Student: This target has an isoleucine exposed on a strand, on a face rich in serine and threonine. What is the protein, and what do we start with?

Tutor: It is a DUF6299 domain-containing protein from an unclassified Phycicoccus, possibly just one domain, paired with a helical minibinder of 78 residues. All structures and outcomes here are computed, and none is measured.

Student: Here are the sequences, then.

Target: MKLTHAVTLDAVGTLEAGAARLTGTYSCSGSGAVTVSISGSLTQGSDVEGISSPVDGVCDGAAHPWSLVMSGPSAFQPGPAQGEVTVSACAGAPCTHDTARGQVTLSPGA

Starting binder: SIREALYQLKIFLDMMARHARGRRRRAARRIQRLQRRAVRALDDEEYDEAEDLIDEIDDLLERYFPNFARFWRRARRR

Folding the sequences together gives this model.
Amino acid sequence: MKLTHAVTLDAVGTLEAGAARLTGTYSCSGSGAVTVSISGSLTQGSDVEGISSPVDGVCDGAAHPWSLVMSGPSAFQPGPAQGEVTVSACAGAPCTHDTARGQVTLSPGA
Amino acid sequence: SIREALYQLKIFLDMMARHARGRRRRAARRIQRLQRRAVRALDDEEYDEAEDLIDEIDDLLERYFPNFARFWRRARRR
């Protein structure tokens, strides 16, 4: 059984009332029923961190957008932050994952 | 399934051990140890021990990572 997947992290995110919305793409290919989950974290400086609730994805071989809201006890600010997103895929017991990391520049919302 | 949920938990905890601070980081490390023990208990077919460990994990997740706790409960039922 082979599961293949990939994930990207966009270099710009949007501030939303102290939280940050990050976006990107993912894909997943595999045979059978495959459960896909996407989750992430964001840190800014030494003091601010946030995590997302995971979201479900699909494993159909096509690229899909993902969107996650990163929140934590302190507010994010405009400017550079460090992001991490993981796509994981499970076909029953066997699971695999892929991770993208990078700088995300947070901008104020419109 | 419980095994898929424990895998997702491992991914989340590895992320938190890298990025969380203070009480949340200490909680993540504690849950990591419980997660490893729960996987081992399931591998050894020690289902009572695994259930006890999973209950403790659930309590700590609700206290320190409540948004993930909701996801994790859903993932266990899948």

So that isoleucine is the target's Ile51. How does the binder sit?

Tutor: Its first helix lies across the target's strands, with Phe12 and Met16 against Ile51, while its fourth helix reaches the target's Pro54 and Asp56. Every substitution is in the binder, and each trial is compared with the working design, the best so far.

Student: The first trial combines Y7V, M15I and R24I. Tyr7 rests on the target's Cys95 and Thr96 and hydrogen-bonds to His97, Met15 covers Gly40 and Ser41, and Arg24 forms a salt bridge with Glu49. What happens?

Tutor: Predicted binding is reduced, so the starting design stays. The variant has no reliable placement on the target, and the loss cannot be assigned to any one substitution.

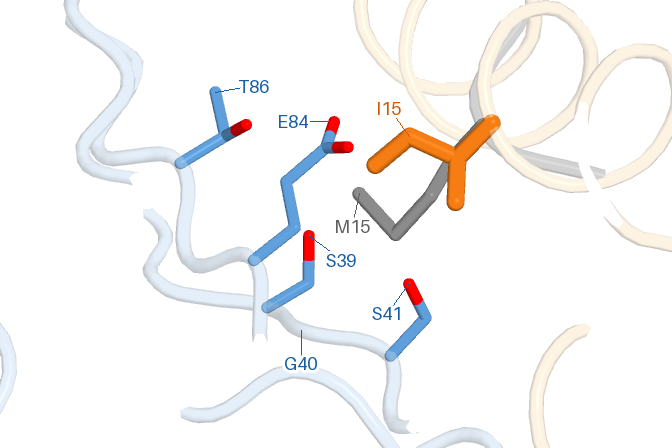
M15I near the target's Gly40, Ser41 and Glu84, with the variant laid onto the earlier pose, the old side chain gray, the new one orange and target residues blue. Each close-up shows one of several predicted models, with close polar atoms joined by dashes; the discussion ignores those that don't recur across predictions.

Student: What about E4V? Glu4, in the first helix, touches the target's Cys90 and Gly92 and hydrogen-bonds to the Gly92 backbone.

Tutor: Predicted binding is essentially unchanged, and Glu4 stays. Valine keeps only the Cys90 contact, which suggests that the hydrogen bond contributes little.

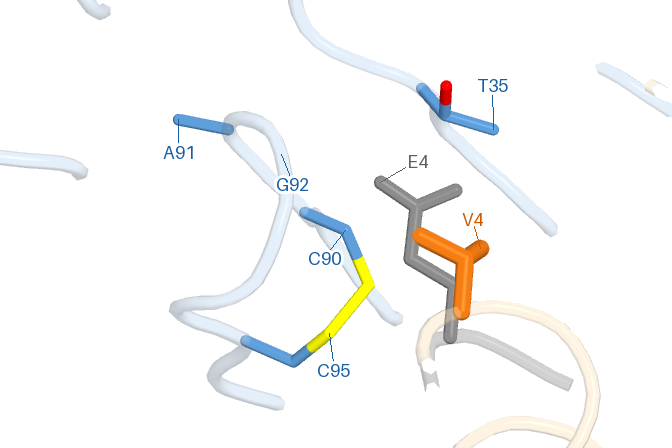
E4V beside the target's Cys90, Ala91 and Gly92.

Student: Next is H19N. His19, late in that helix, lies against the target's Ser41 and Thr43 and hydrogen-bonds to Glu84.

Tutor: This is predicted to strengthen binding, and Asn19 enters the working design. It hydrogen-bonds to both Ser41 and Glu84, while the binder's Met15 gains contact with Glu84. A compact amide that can donate and accept hydrogen bonds probably fits this polar patch better than a ring.

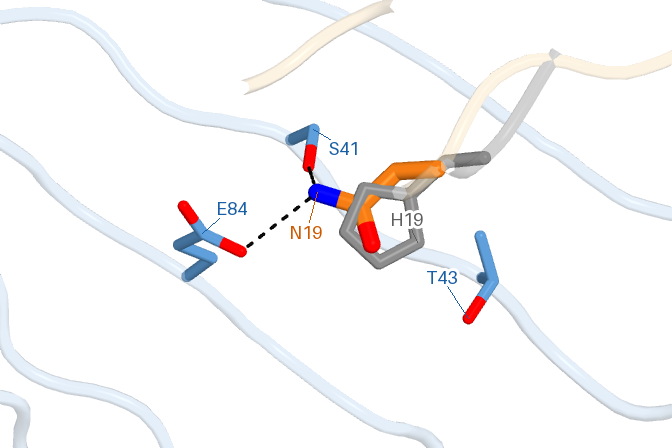
H19N among the target's Ser41, Thr43 and Glu84.

Student: And Q8F, A20D and F71M together? Gln8 grazes the target's Thr35, Ser37, Ser88 and Cys90. Ala20, in a loop, brushes Glu49, and Phe71, in the fourth helix, rests on Ser37 and Pro54.

Tutor: The variant underperforms badly in silico and is dropped. Its position on the target is uncertain. An aspartate near Glu49 might be repelled, but the other substitutions could equally be responsible.

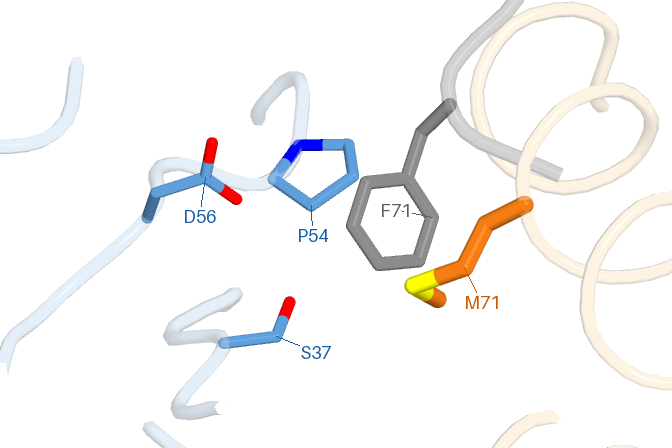
F71M near the target's Ser37, Pro54 and Asp56.

Student: How does Y7E fare, replacing the ring that meets the target's Cys95, Thr96 and His97?

Tutor: It performs about the same in silico, so Tyr7 remains. Glutamate touches Pro94 and Cys95 and hydrogen-bonds to the Cys95 backbone, and the binder's Gln8 settles against Cys90. These contacts may offset the ones lost.

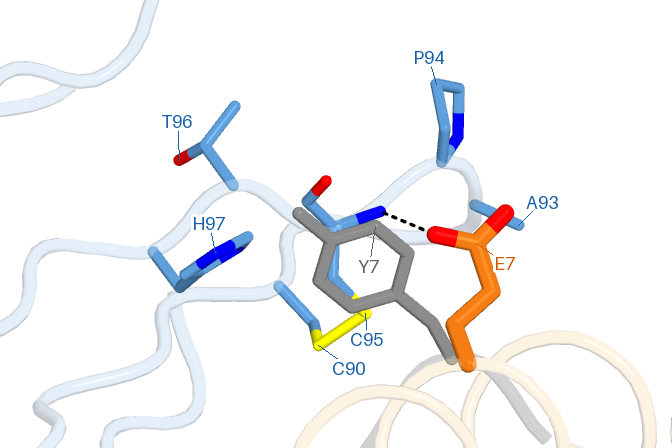
Y7E beside the target's Pro94, Cys95, Thr96 and His97.

Student: Now R24H, N67A and F71L. Arg24, in the second helix, pairs with the target's Glu49. In the fourth, Asn67 hydrogen-bonds to Ser53 and Phe71 covers Ser37 and Pro54.

Tutor: Predicted binding is sharply reduced, and none is kept. No dependable bound arrangement emerges. A salt bridge, a polar side chain and an aromatic ring are all at stake, and their effects cannot be separated.

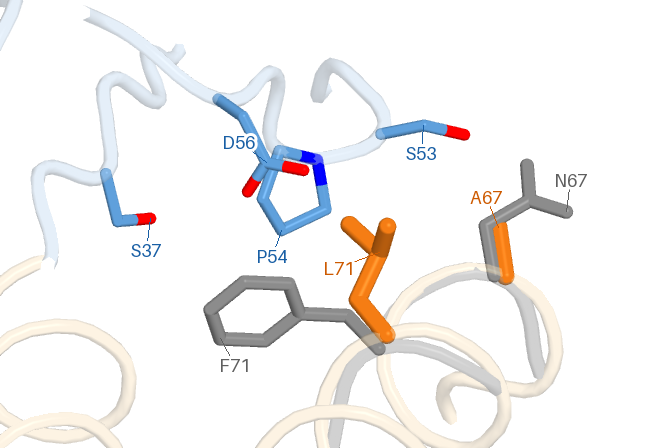
F71L and N67A near the target's Ser37, Ser53 and Pro54, with the variant laid onto the earlier pose.

Student: What of R3K, Q8R and F68Y? Arg3 has no lasting target contact, Gln8 lightly meets the patch around the target's Ser88, and Phe68, in the fourth helix, leans on Pro54.

Tutor: This variant is predicted to bind much more tightly, and all three join the working design. Arg8 hydrogen-bonds to the side chains and backbones of Thr35 and Ser88, and lies against Ser37, Ser88 and Cys90. Tyr68 keeps Pro54, while Lys3 stays free of steady contact. Elsewhere, the binder's Asn19 gains the target's Thr43, Arg24 gains Pro73 and Phe65 gains Ile51. Arg8 changes most visibly, but the credit belongs to the set.

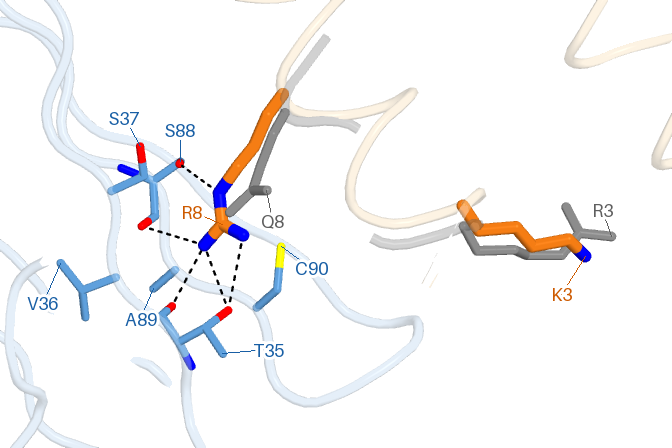
Q8R and R3K, shown with the target's Thr35, Ser37, Ser88 and Cys90.

Student: Then comes A20L, at the loop alanine that just reaches the target's Glu49.

Tutor: That is predicted to weaken binding, so Ala20 stays. Leucine presses on Glu49, but the binder's Asn19 loses its close fit against Ser41 and Thr43, and Arg24 leaves Pro73. The added bulk seems to displace its neighbors.

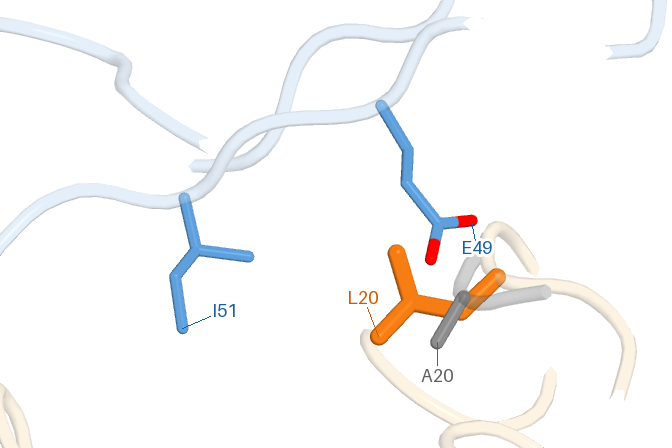
A20L near the target's Glu49 and Ile51.

Student: What does R8E do, given Arg8's hydrogen bonds to the target's Thr35 and Ser88?

Tutor: It underperforms in silico and is set aside. Glutamate only skims Thr35, Ser37 and Ser88. A carboxylate cannot donate hydrogen bonds to backbone carbonyls, and its negative charge may be unwelcome on this acidic target.

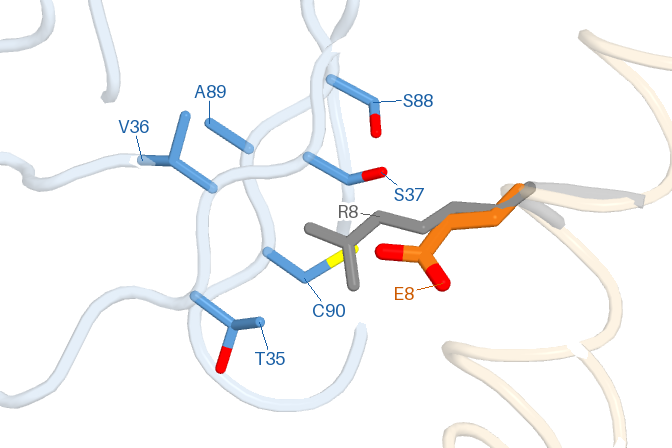
R8E facing the target's Thr35, Ser37 and Ser88.

Student: And I11S? Ile11 sits midway along the first helix, against the target's Thr86 and His97.

Tutor: The variant is predicted to bind far more weakly, and Ile11 is retained. Serine touches His97 but loses Thr86. The binder's Tyr7 shifts from Thr96 and His97 toward Ala93 and Pro94, and Asn19 loses Thr43. Isoleucine's nonpolar bulk probably helps seat the whole helix.

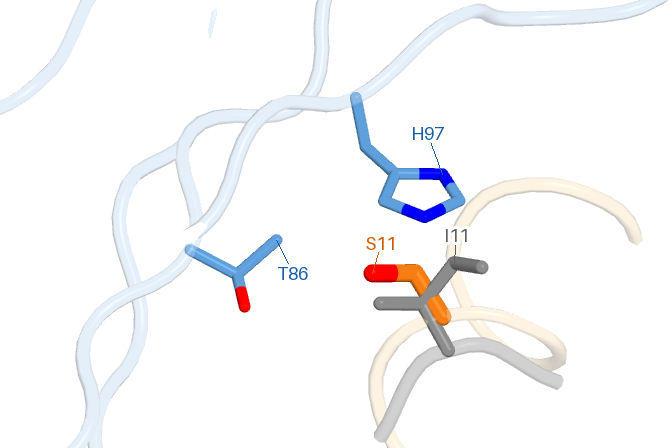
I11S beside the target's Thr86 and His97.

Student: One turn along is M15Q. Met15 now spreads over the target's Ser39, Gly40, Ser41 and Glu84.

Tutor: Predicted binding is greatly reduced, so methionine stays. Glutamine hydrogen-bonds to Thr86 but gives up that broad contact, while the binder's Asn19 loosens against Ser41 and Phe65 leaves Ile51. Glycine leaves the strand's surface open, and a flexible nonpolar chain likely covers it better than an amide.

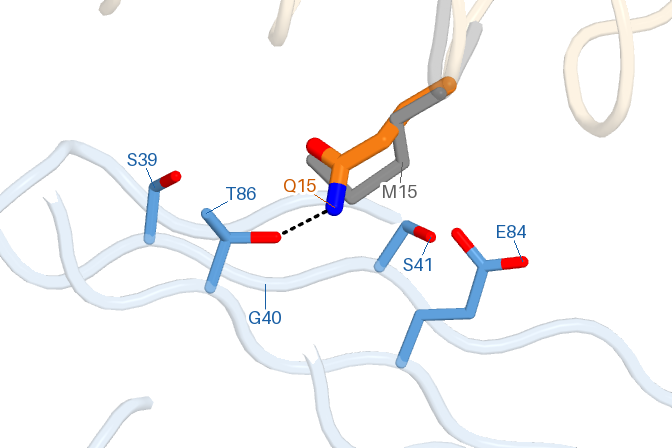
M15Q over the target's Ser39, Gly40, Ser41, Glu84 and Thr86.

Student: Back at the arginine that bonds to the target's Thr35 and Ser88, what about R8L?

Tutor: Predicted binding is about the same, and Arg8 remains. Leucine makes only glancing contact with Ser37, Ser88 and Cys90. So arginine's hydrogen bonds look dispensable, and glutamate's loss may owe more to its charge. This also cautions against crediting Arg8 alone for the earlier gain.

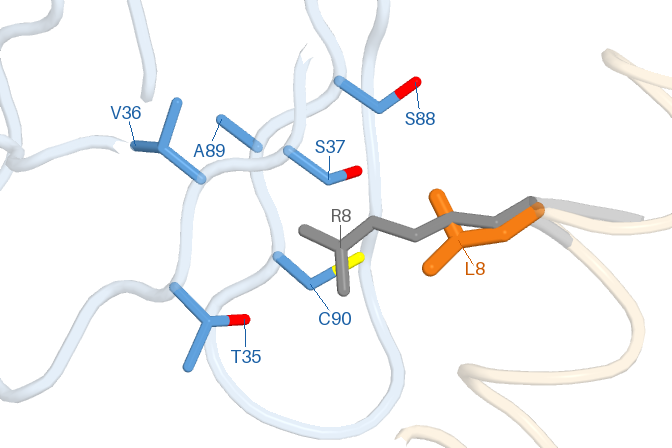
R8L near the target's Ser37, Ser88 and Cys90.

Student: F12Y adds a hydroxyl to the ring lying on the target's Ile51. How does that go?

Tutor: It is predicted to weaken binding greatly, and Phe12 is kept. Tyrosine makes only faint contact with Ser39 and Ile51. The binder's Phe65 also loses Ile51, Asn67 loses its backbone hydrogen bond to Ser53, and Arg24 leaves Pro73, although Arg21 gains contacts with Ser46 and Glu49. The hydroxyl probably disrupts a snug nonpolar cluster.

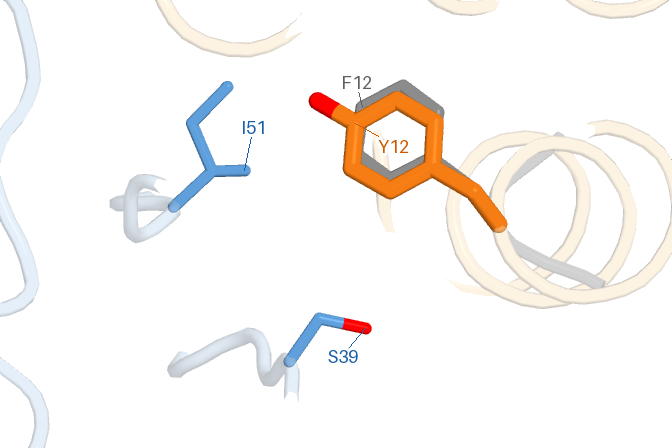
F12Y beside the target's Ser39 and Ile51.

Student: And E4D? Glu4 now touches the target's Cys90, Gly92 and Cys95, still bonding to the Gly92 backbone.

Tutor: There is no real difference in predicted binding, so Glu4 stays. The shorter aspartate preserves all those contacts. Together with the valine result, this suggests a forgiving position.

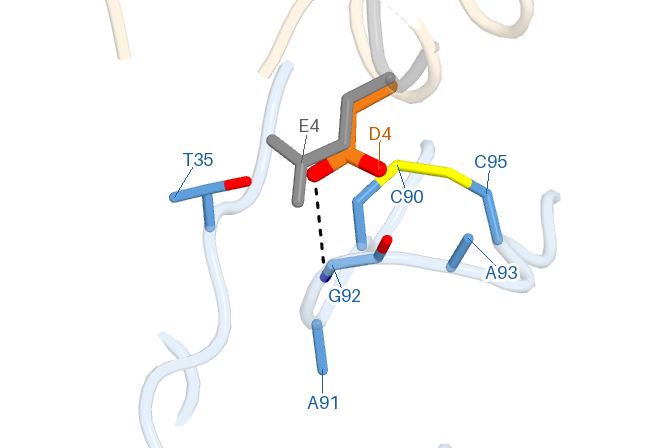
E4D near the target's Cys90, Gly92 and Cys95.

Student: What happens with F71E, where the ring rests on the target's Ser37 and Pro54?

Tutor: The variant is predicted to bind more weakly and is not adopted. Glutamate keeps Pro54, loses Ser37 and brings a negative charge close to Asp56. Repulsion and the missing ring are both plausible causes.

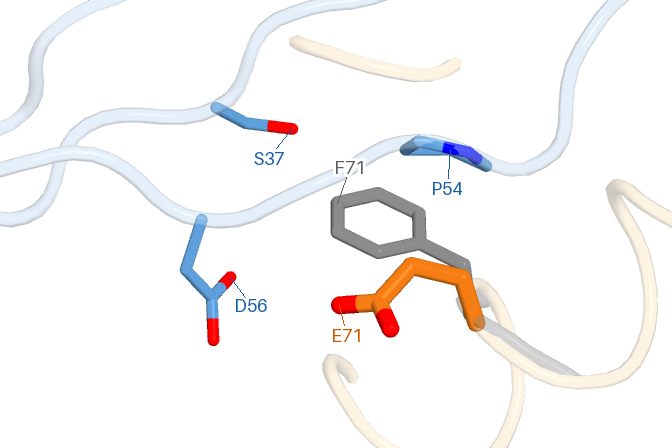
F71E among the target's Ser37, Pro54 and Asp56.

Student: Next, R18L. Arg18, in the first helix, forms a salt bridge with the target's Glu84 but also sits near the positive Arg101.

Tutor: It underperforms by a wide margin in silico, so Arg18 stays. Leucine finds no stable partner on the target. The salt bridge is apparently worth more than any relief from the nearby like charge.

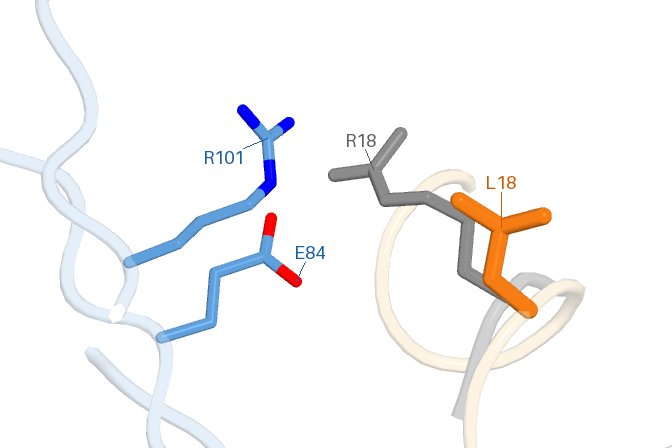
R18L near the target's Glu84 and Arg101.

Student: How about N19P, N67Y and R78Q? Asn19 bonds to the target's Ser41 and Glu84, Asn67 touches Ile51 and bonds through its backbone to Ser53, and the terminal Arg78 brushes Thr35 and Asp56.

Tutor: Together they are predicted to weaken binding severely, and all are discarded. The modelled placement is too uncertain to read contacts from. Proline tends to disrupt helices and lacks asparagine's hydrogen-bonding groups, but its effect is not isolated here.

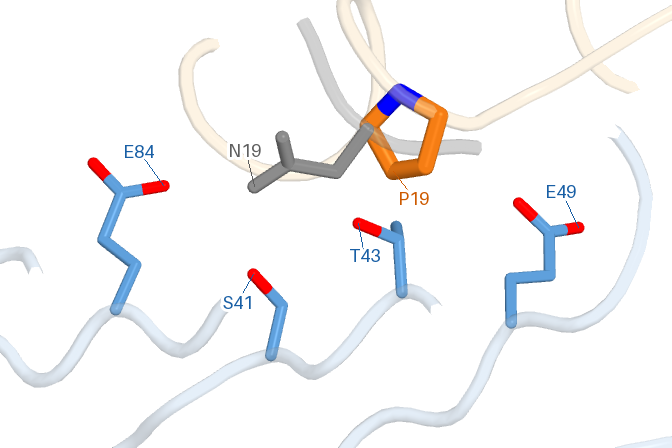
N19P near the target's Ser41, Thr43 and Glu84.

Student: And I31M? Ile31, in the second helix, makes no sustained contact with the target.

Tutor: It outperforms the working design in silico and is carried forward. Methionine has no steady target contact either, so the contacts do not explain the gain. An effect on the binder's own fold is possible.

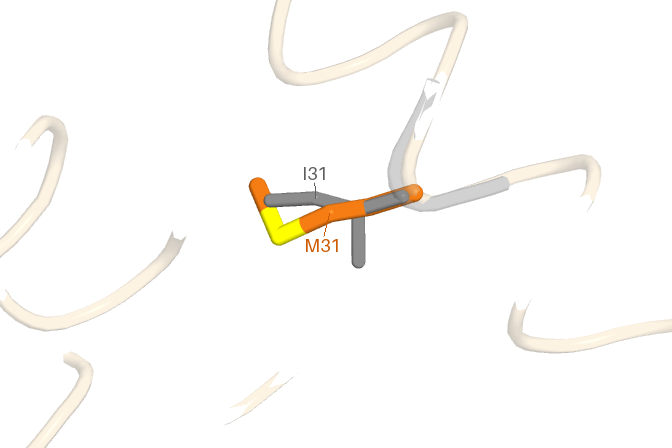
I31M, with no target residue close enough to be drawn.

Student: Which design comes out best overall?

Tutor: The one carrying R3K, Q8R, H19N, I31M and F68Y. It is predicted to bind much more tightly than the start, and its interface is modelled with confidence.

Final binder: SIKEALYRLKIFLDMMARNARGRRRRAARRMQRLQRRAVRALDDEEYDEAEDLIDEIDDLLERYFPNYARFWRRARRR

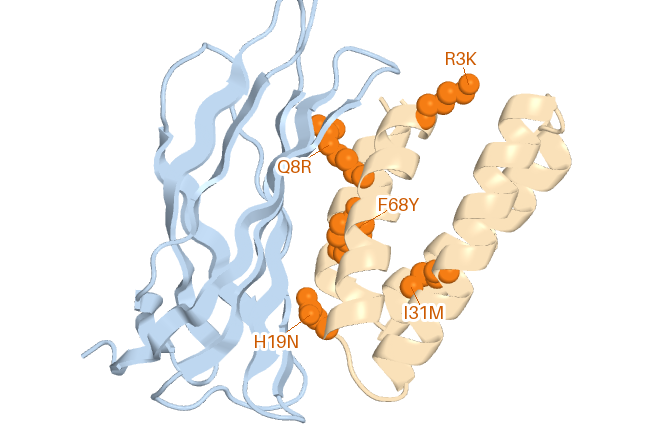
The whole final complex, with the target pale blue, the binder pale orange and the side chains that differ from the start as orange spheres.

Student: So what does this target want from a binder?

Tutor: The predictions favor a nonpolar face on the first helix, with Ile11 against the target's Thr86 and His97, Met15 over Gly40 and Ser41, and Phe12 on Ile51, joined there by the binder's Met16 and Phe65. Beside that face, they favor Arg18 for the salt bridge to the target's Glu84, and a compact Asn19 linking Ser41 and Glu84.

Farther out, the favored design keeps the rings of Tyr68 and Phe71 on the target's Pro54, and pairs Arg24 with Glu49 and Arg74 with Asp56, though only Phe71 among these is varied alone. Binder positions 4 and 7 appear tolerant, and position 8 accepts arginine or leucine.

The predictions disfavor polar replacements at binder positions 11 and 15, a hydroxyl on the ring at 12, loss of the arginine at 18, a bulky leucine at 20, and glutamate at 8 or 71.